# Side-chain changes in a minibinder against oyster GADD45 alpha

The target was growth arrest and DNA damage-inducible protein GADD45 alpha, from Ostreidae.

Target sequence: MTVTDLLASKMAHEDRCYMSQVAEAVKDVVDMAATDKRLVLGAMPSAEFLGEEADSVALCLLLENKSDDVLISIQHKLVEAYCWENDIPLLKVDSEDKVRKILSSHTDPNNNEPDDLSCILVKNADKMSSSESMLADFFDYIIKNEIEPFPVITLPE

Starting binder: QEEEIEKALAKILRFVFFFIQIVIKRAKKKGNVEKAIEAINRLEKIAEKEIEEFMKKMDKPFVKSKKFRRKTKKRRKRRRRRRRRRK

Folding the sequences together gives this model.
Amino acid sequence: MTVTDLLASKMAHEDRCYMSQVAEAVKDVVDMAATDKRLVLGAMPSAEFLGEEADSVALCLLLENKSDDVLISIQHKLVEAYCWENDIPLLKVDSEDKVRKILSSHTDPNNNEPDDLSCILVKNADKMSSSESMLADFFDYIIKNEIEPFPVITLPE
Amino acid sequence: QEEEIEKALAKILRFVFFFIQIVIKRAKKKGNVEKAIEAINRLEKIAEKEIEEFMKKMDKPFVKSKKFRRKTKKRRKRRRRRRRRRK
Repeated sequence: MTVTDLLASKMAHEDRCYMSQVAEAVKDVVDMAATDKRLVLGAMPSAEFLGEEADSVALCLLLENKSDDVLISIQHKLVEAYCWENDIPLLKVDSEDKVRKILSSHTDPNNNEPDDLSCILVKNADKMSSSESMLADFFDYIIKNEIEPFPVITLPE
Repeated sequence: QEEEIEKALAKILRFVFFFIQIVIKRAKKKGNVEKAIEAINRLEKIAEKEIEEFMKKMDKPFVKSKKFRRKTKKRRKRRRRRRRRRK
């Protein structure tokens, strides 16, 4: 094993650690926002909130449209354009099941879970957490480096 | 089959109309009609393009390729300016 081989292995490991930290940061932000009741869930409620209080939105999360549903595709493109115009950070995450798992720890037994999780807003907190800061930095990294295709963050199990 | 297409189209148009009303409402609050008109035009073009593609898939799935896309450099420059403002 050469020194070059050792360095390449270390760099690959560090990349996996960073993306794992980003994924954990998403989970943490969603979890904290759910606790604080700072989430807006669903495309219609999110669009309404953006129209009323866009300045109060810290982050928009779009769930990957794996089914290629045309309605969701249009919803996502409209929300993306609006967030871009209003300087709202936006990230894409994978599966609905993982998001529902995070939300399930905060559910009222009498409360119905929302049917639509394709779009989620995280409202501003009084103080930005380190996880929120990491996500904002990751978004800035994507934009600064013109990363294509736009990354889909794989959430932790 | 044709009823399922009409239902899907109705849901799409309902959301597009709703979202345009949201943009109009915000523009009235901000007093910037010109930016609202630009945003509405952009949203209408996005919706029209996606609806056209949907209708072609249901009627003539291989009529036209939509793989040609504009480069996103203009959109990326605007996002870079957002980062500078945050500092």

All structures and binding effects described here came from computation, not measurement.

## 1. K11Q

Mutant K11Q preserved predicted target binding. In the binder's first helix, lysine had only grazed target L71, whereas glutamine rested against it. Binder R26 meanwhile lost its packing with target Y82. The starting design remained the baseline.

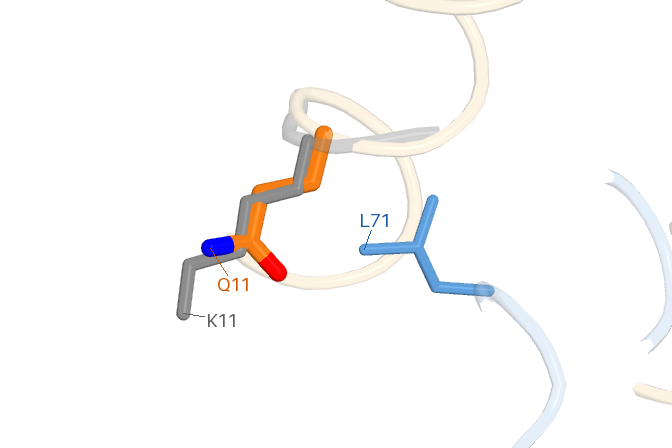
K11Q near target L71, with the old side chain in gray, the new one in orange and target residues in blue. In every panel, a dashed line is a polar contact in that particular model; the description keeps to bonds found in a majority of the models.

## 2. F15Q+R79F

Predicted affinity following F15Q+R79F decreased relative to the baseline. Binder F15 had lain against target A43, M44, A47, Q75 and L78, while R79, in the third helix, had no stable partner. The new complex could not be modelled reliably. Replacing an aromatic ring with a polar amide on this largely hydrophobic patch was the likelier cause, although neither change was tested alone. Both were discarded.

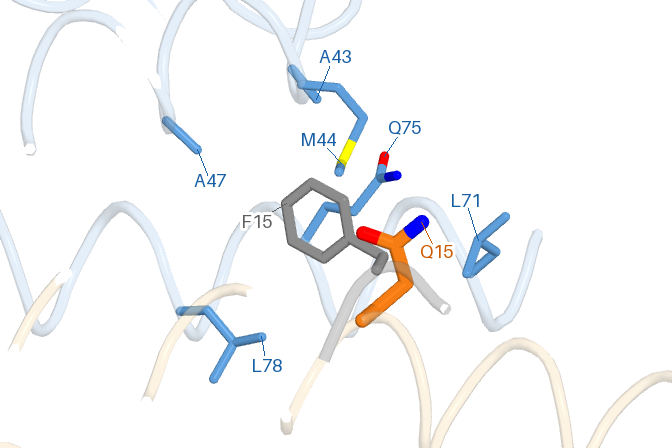
F15Q with target A43, M44, A47, L71, Q75 and L78.

## 3. F19M+E38R

F19M+E38R was predicted to be affinity-enhancing. In the first helix, F19 had contacted target A47, L78, V79 and Y82; methionine kept L78 and Y82. Position 38, in the second helix, engaged the target neither before nor after. The binder shifted: its I22 gained target Y82, its R26 traded Y82 contacts for packing with target N86, and its I12 left target V70. Flexible methionine may have allowed a better fit, but its contribution was not separated from the charge reversal. This design became the baseline.

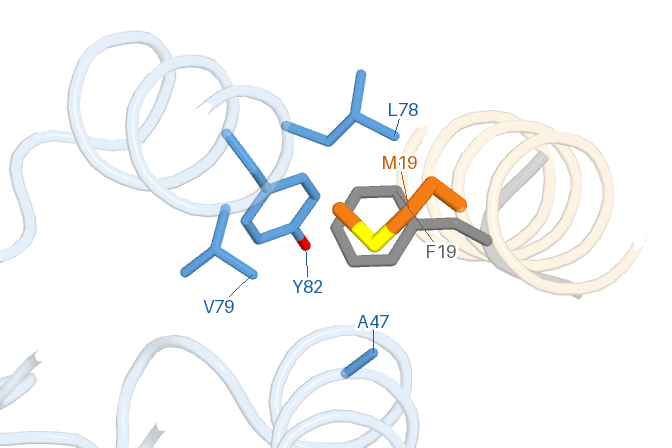
F19M with target A47, L78, V79 and Y82.

## 4. I46L

Mutant I46L showed diminished binding in the prediction. From the second helix, isoleucine had pressed against target K77 and L78; leucine only brushed these and A81. As the two are isomers, the position of the branch probably mattered more than hydrophobicity. I46 was retained.

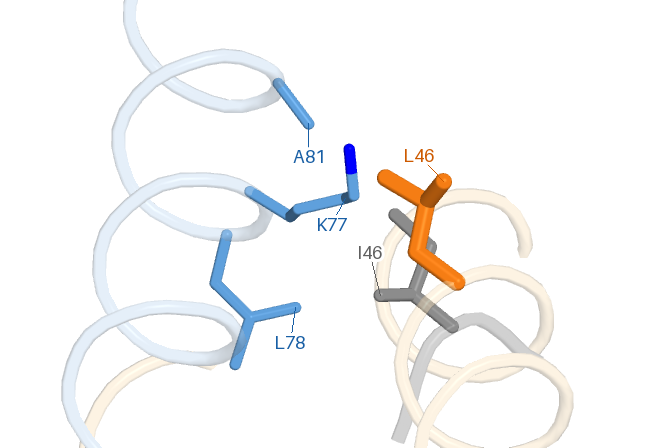
I46L with target K77, L78 and A81.

## 5. R84A

With R84A, computed affinity stayed at about the baseline level. Neither arginine nor alanine at this third-helix position made lasting contact with the target, suggesting that the charge was dispensable. The change was not adopted.

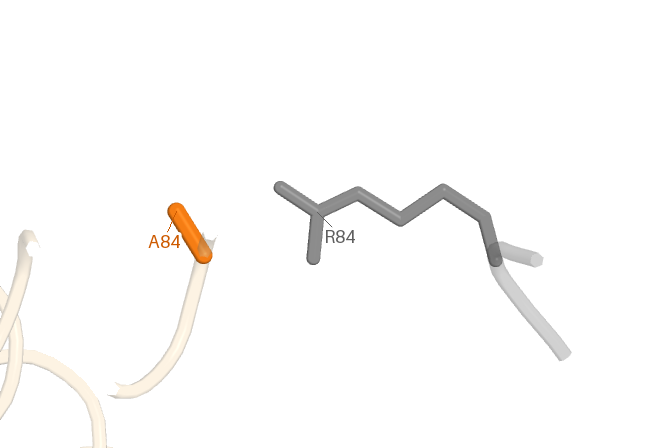
R84A, with the old binder overlaid on the new pose and no target residue near enough to draw.

## 6. R81I

R81I was classed as affinity-neutral in the prediction. This position, also in the third helix, had no consistent target partner in either form, so the hydrophobic replacement apparently found nothing to cover. The baseline stood.

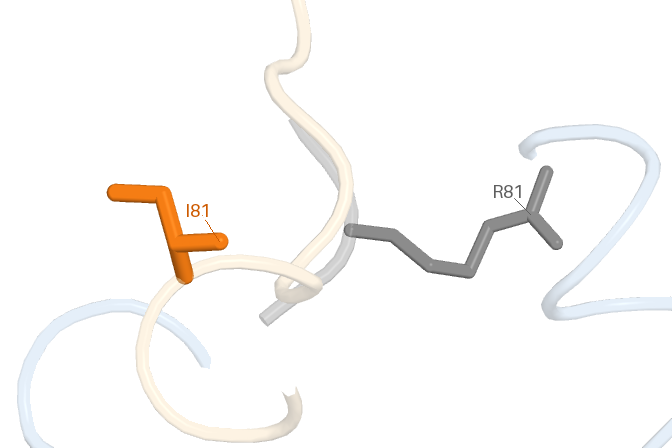
R81I, with the old binder superposed on the new pose and no target residue within drawing range.

## 7. R14A+I22A

Mutant R14A+I22A showed greatly enhanced predicted binding. Both changes shortened first-helix side chains. Binder R14 had skimmed target M44, a contact alanine lacked. I22 had met target A47, G51 and Y82, whereas A22 met only Y82. Elsewhere, binder M19 gained target A47 and V79, and binder K25 gained target G51, although binder F18 lost target A47 and E48. Less bulk opposite the target's small alanine and glycine plausibly let the helix settle, but neither change was isolated. Both entered the baseline.

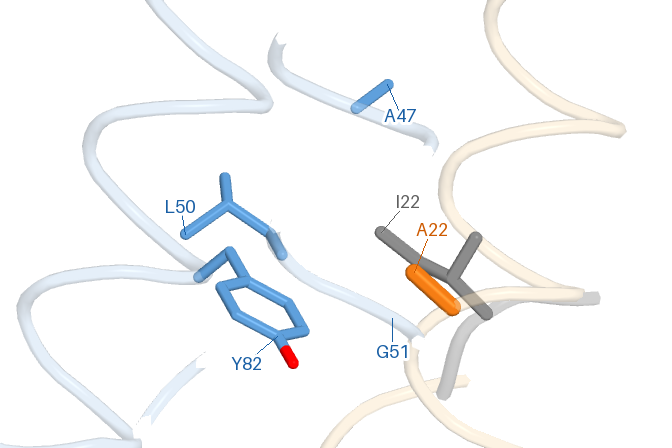
I22A with target A47, L50, G51 and Y82.

## 8. I12M

Modelled affinity following I12M increased over the baseline. Isoleucine at this first-helix position had reached only target I74, while methionine also reached V70 and L71. Its longer, unbranched chain appeared better able to span this hydrophobic patch. M12 was carried forward.

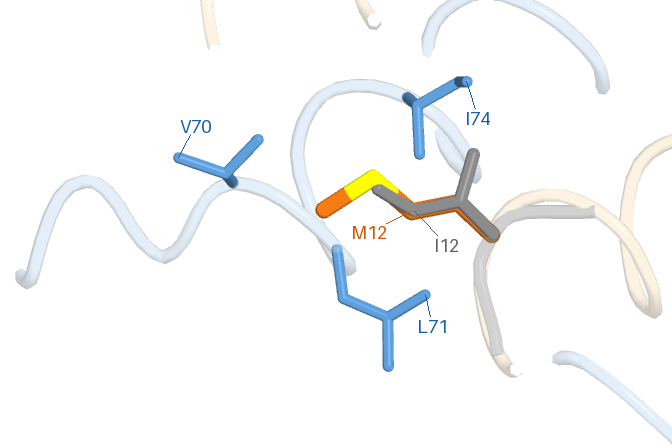
I12M with target V70, L71 and I74.

## 9. F54L+K87F

F54L+K87F was predicted to be strongly affinity-reducing. In the second helix, F54 had covered target V70, a contact that leucine lost. The binder's terminal residue 87 had no persistent partner in either form. Binder M12 also lost target V70 and L71, while binder K29 exchanged a hydrogen bond to the backbone of target E52 for a salt bridge with D55. The ring may have secured this end of the interface, though an effect of K87F could not be excluded. Neither change was kept.

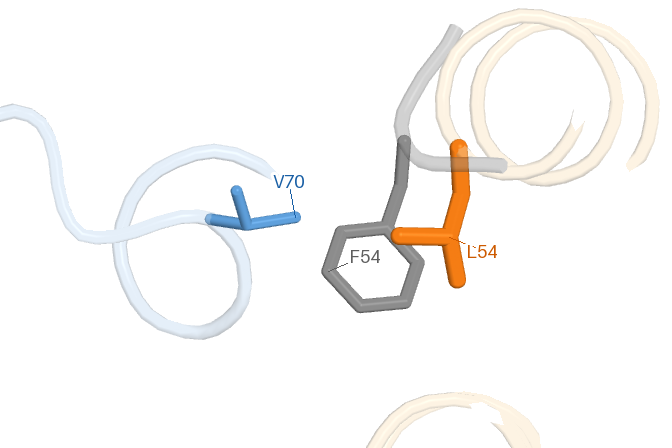
F54L with target V70.

## 10. E50Y

Mutant E50Y left expected binding about the same. Glutamate in the second helix had lain against target I74 and K77; tyrosine kept both and added S73. The broader contact brought no evident benefit, and E50 stayed.

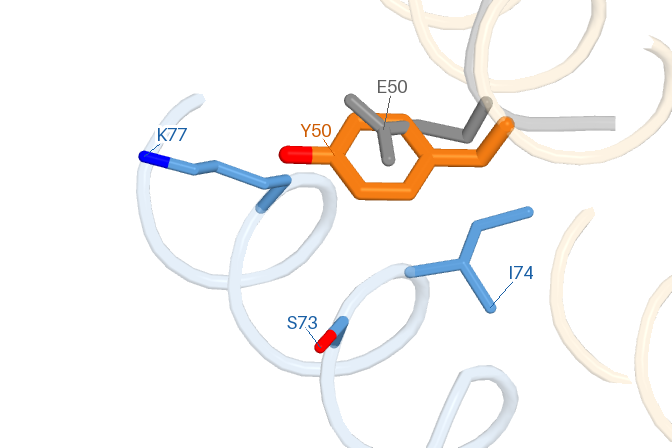
E50Y with target S73, I74 and K77.

## 11. K35R+R83S

Predicted affinity following K35R+R83S was maintained. Like lysine, arginine at second-helix position 35 touched target E85 and hydrogen-bonded to its backbone, but it added salt bridges with target E85 and D87. Third-helix position 83 remained unengaged, and binder R42 lost target A81. The new ion pairs may have been too exposed to water to contribute much. The baseline was unchanged.

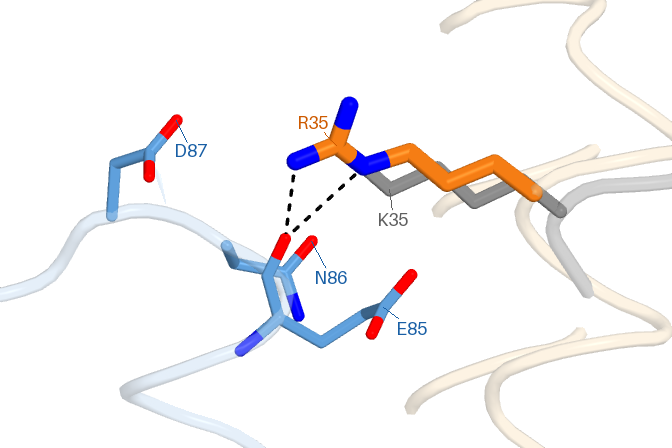
K35R with target E85, N86 and D87.

## 12. F18V

The prediction marked F18V as affinity-enhancing. Phenylalanine at this first-helix position had contacted only target M44, whereas the smaller valine met M44, A47 and E48. A compact hydrophobic group seemingly fitted against the target helix better than a ring did. This design became the baseline.

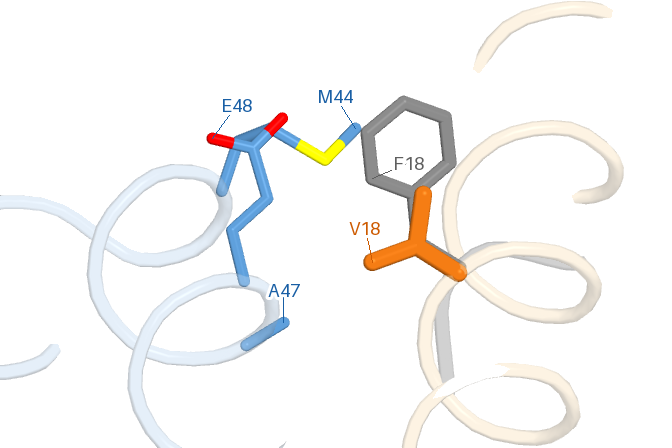
F18V with target M44, A47 and E48.

## 13. A22S

Mutant A22S retained about the same computed binding. Serine kept alanine's contact with target Y82 and added hydrogen bonds to the backbone of target A47 and G51. These bonds may merely have repaid the cost of removing water from the hydroxyl. Alanine was kept.

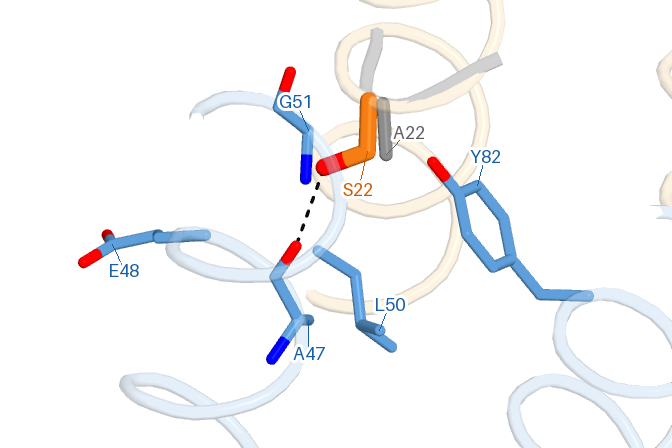
A22S with target A47, E48, L50, G51 and Y82.

## 14. R42Q

Expected affinity after R42Q remained close to that of the baseline. From the second helix, arginine had leaned on target A81 and formed a salt bridge with E85. Glutamine scarcely reached either, and binder A39 also lost target E85. These contacts therefore seemed to contribute little. The change was set aside.

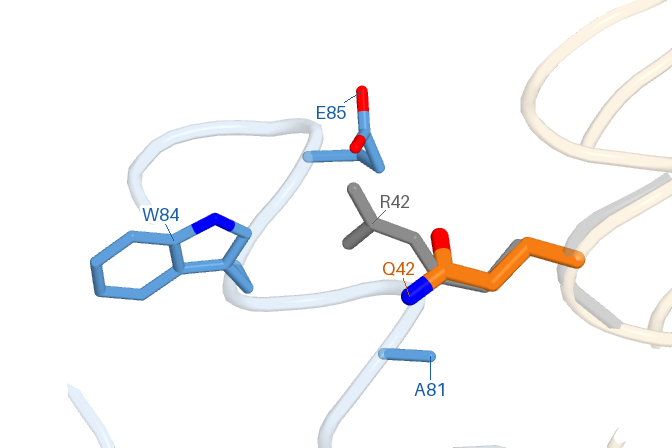
R42Q with target A81, W84 and E85.

## 15. R26S+A47L

R26S+A47L was computed to be strongly affinity-reducing. In the first helix, R26 had contacted target A54 and N86, formed a salt bridge with D55 and hydrogen-bonded to N86; serine kept only that hydrogen bond. In the second helix, binder A47 had lightly touched target I74 and L78, and leucine grazed only I74. The binder moved, its M12 losing target V70 and L71 and its K25 losing target G51, although binder K30 and E50 gained hydrogen bonds to target N86 and S73, respectively. Loss of the arginine, crowding by leucine or both could have been responsible. Both changes were dropped.

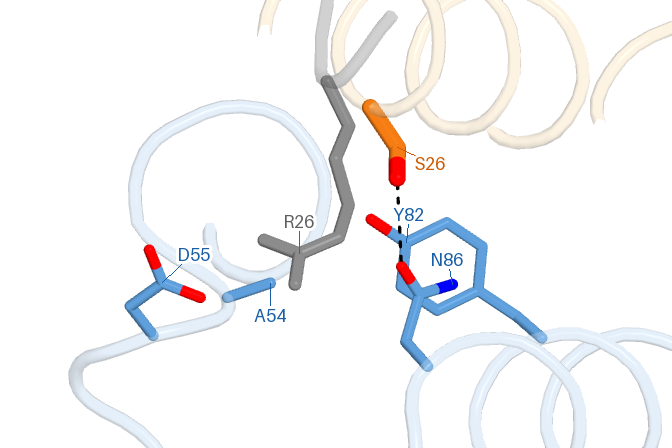
R26S with target A54, D55, Y82 and N86.

## The final design and the target's preferences

The best design overall was the twelfth, carrying I12M+R14A+F18V+F19M+I22A+E38R. It was predicted to bind far better than the starting design, with a confidently modelled interface.

Final binder: QEEEIEKALAKMLAFVFVMIQAVIKRAKKKGNVEKAIRAINRLEKIAEKEIEEFMKKMDKPFVKSKKFRRKTKKRRKRRRRRRRRRK

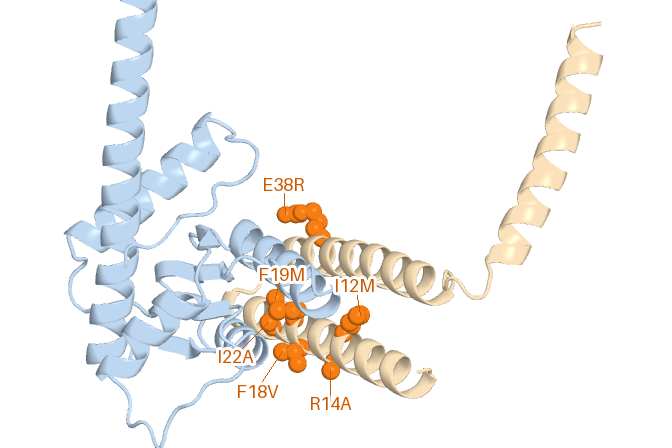
The final complex, with the target in pale blue, the binder in pale orange and side chains differing from the start as orange spheres.

The predictions favored a largely hydrophobic first-helix face, with side chains sized to the target surface. Binder M12 spanned target V70, L71 and I74, while the ring of binder F15 and the flexible M19 shared target A47, L78 and V79. Compact valine suited binder position 18, against target M44, and alanine or serine suited position 22, beside target Y82. From the second helix, the predictions favored β-branched I46 against target L78 and, less certainly, aromatic F54 over target V70. At the polar edge, they supported keeping the long, positive R26 near target D55 and N86, together with small binder A47.

Extra polar bonds from binder positions 22 and 35 and removal of third-helix arginines offered no predicted gain. The changes to avoid were leucine at binder position 46 and, on evidence from paired changes only, glutamine at 15, leucine at 54, and serine at 26 combined with leucine at 47.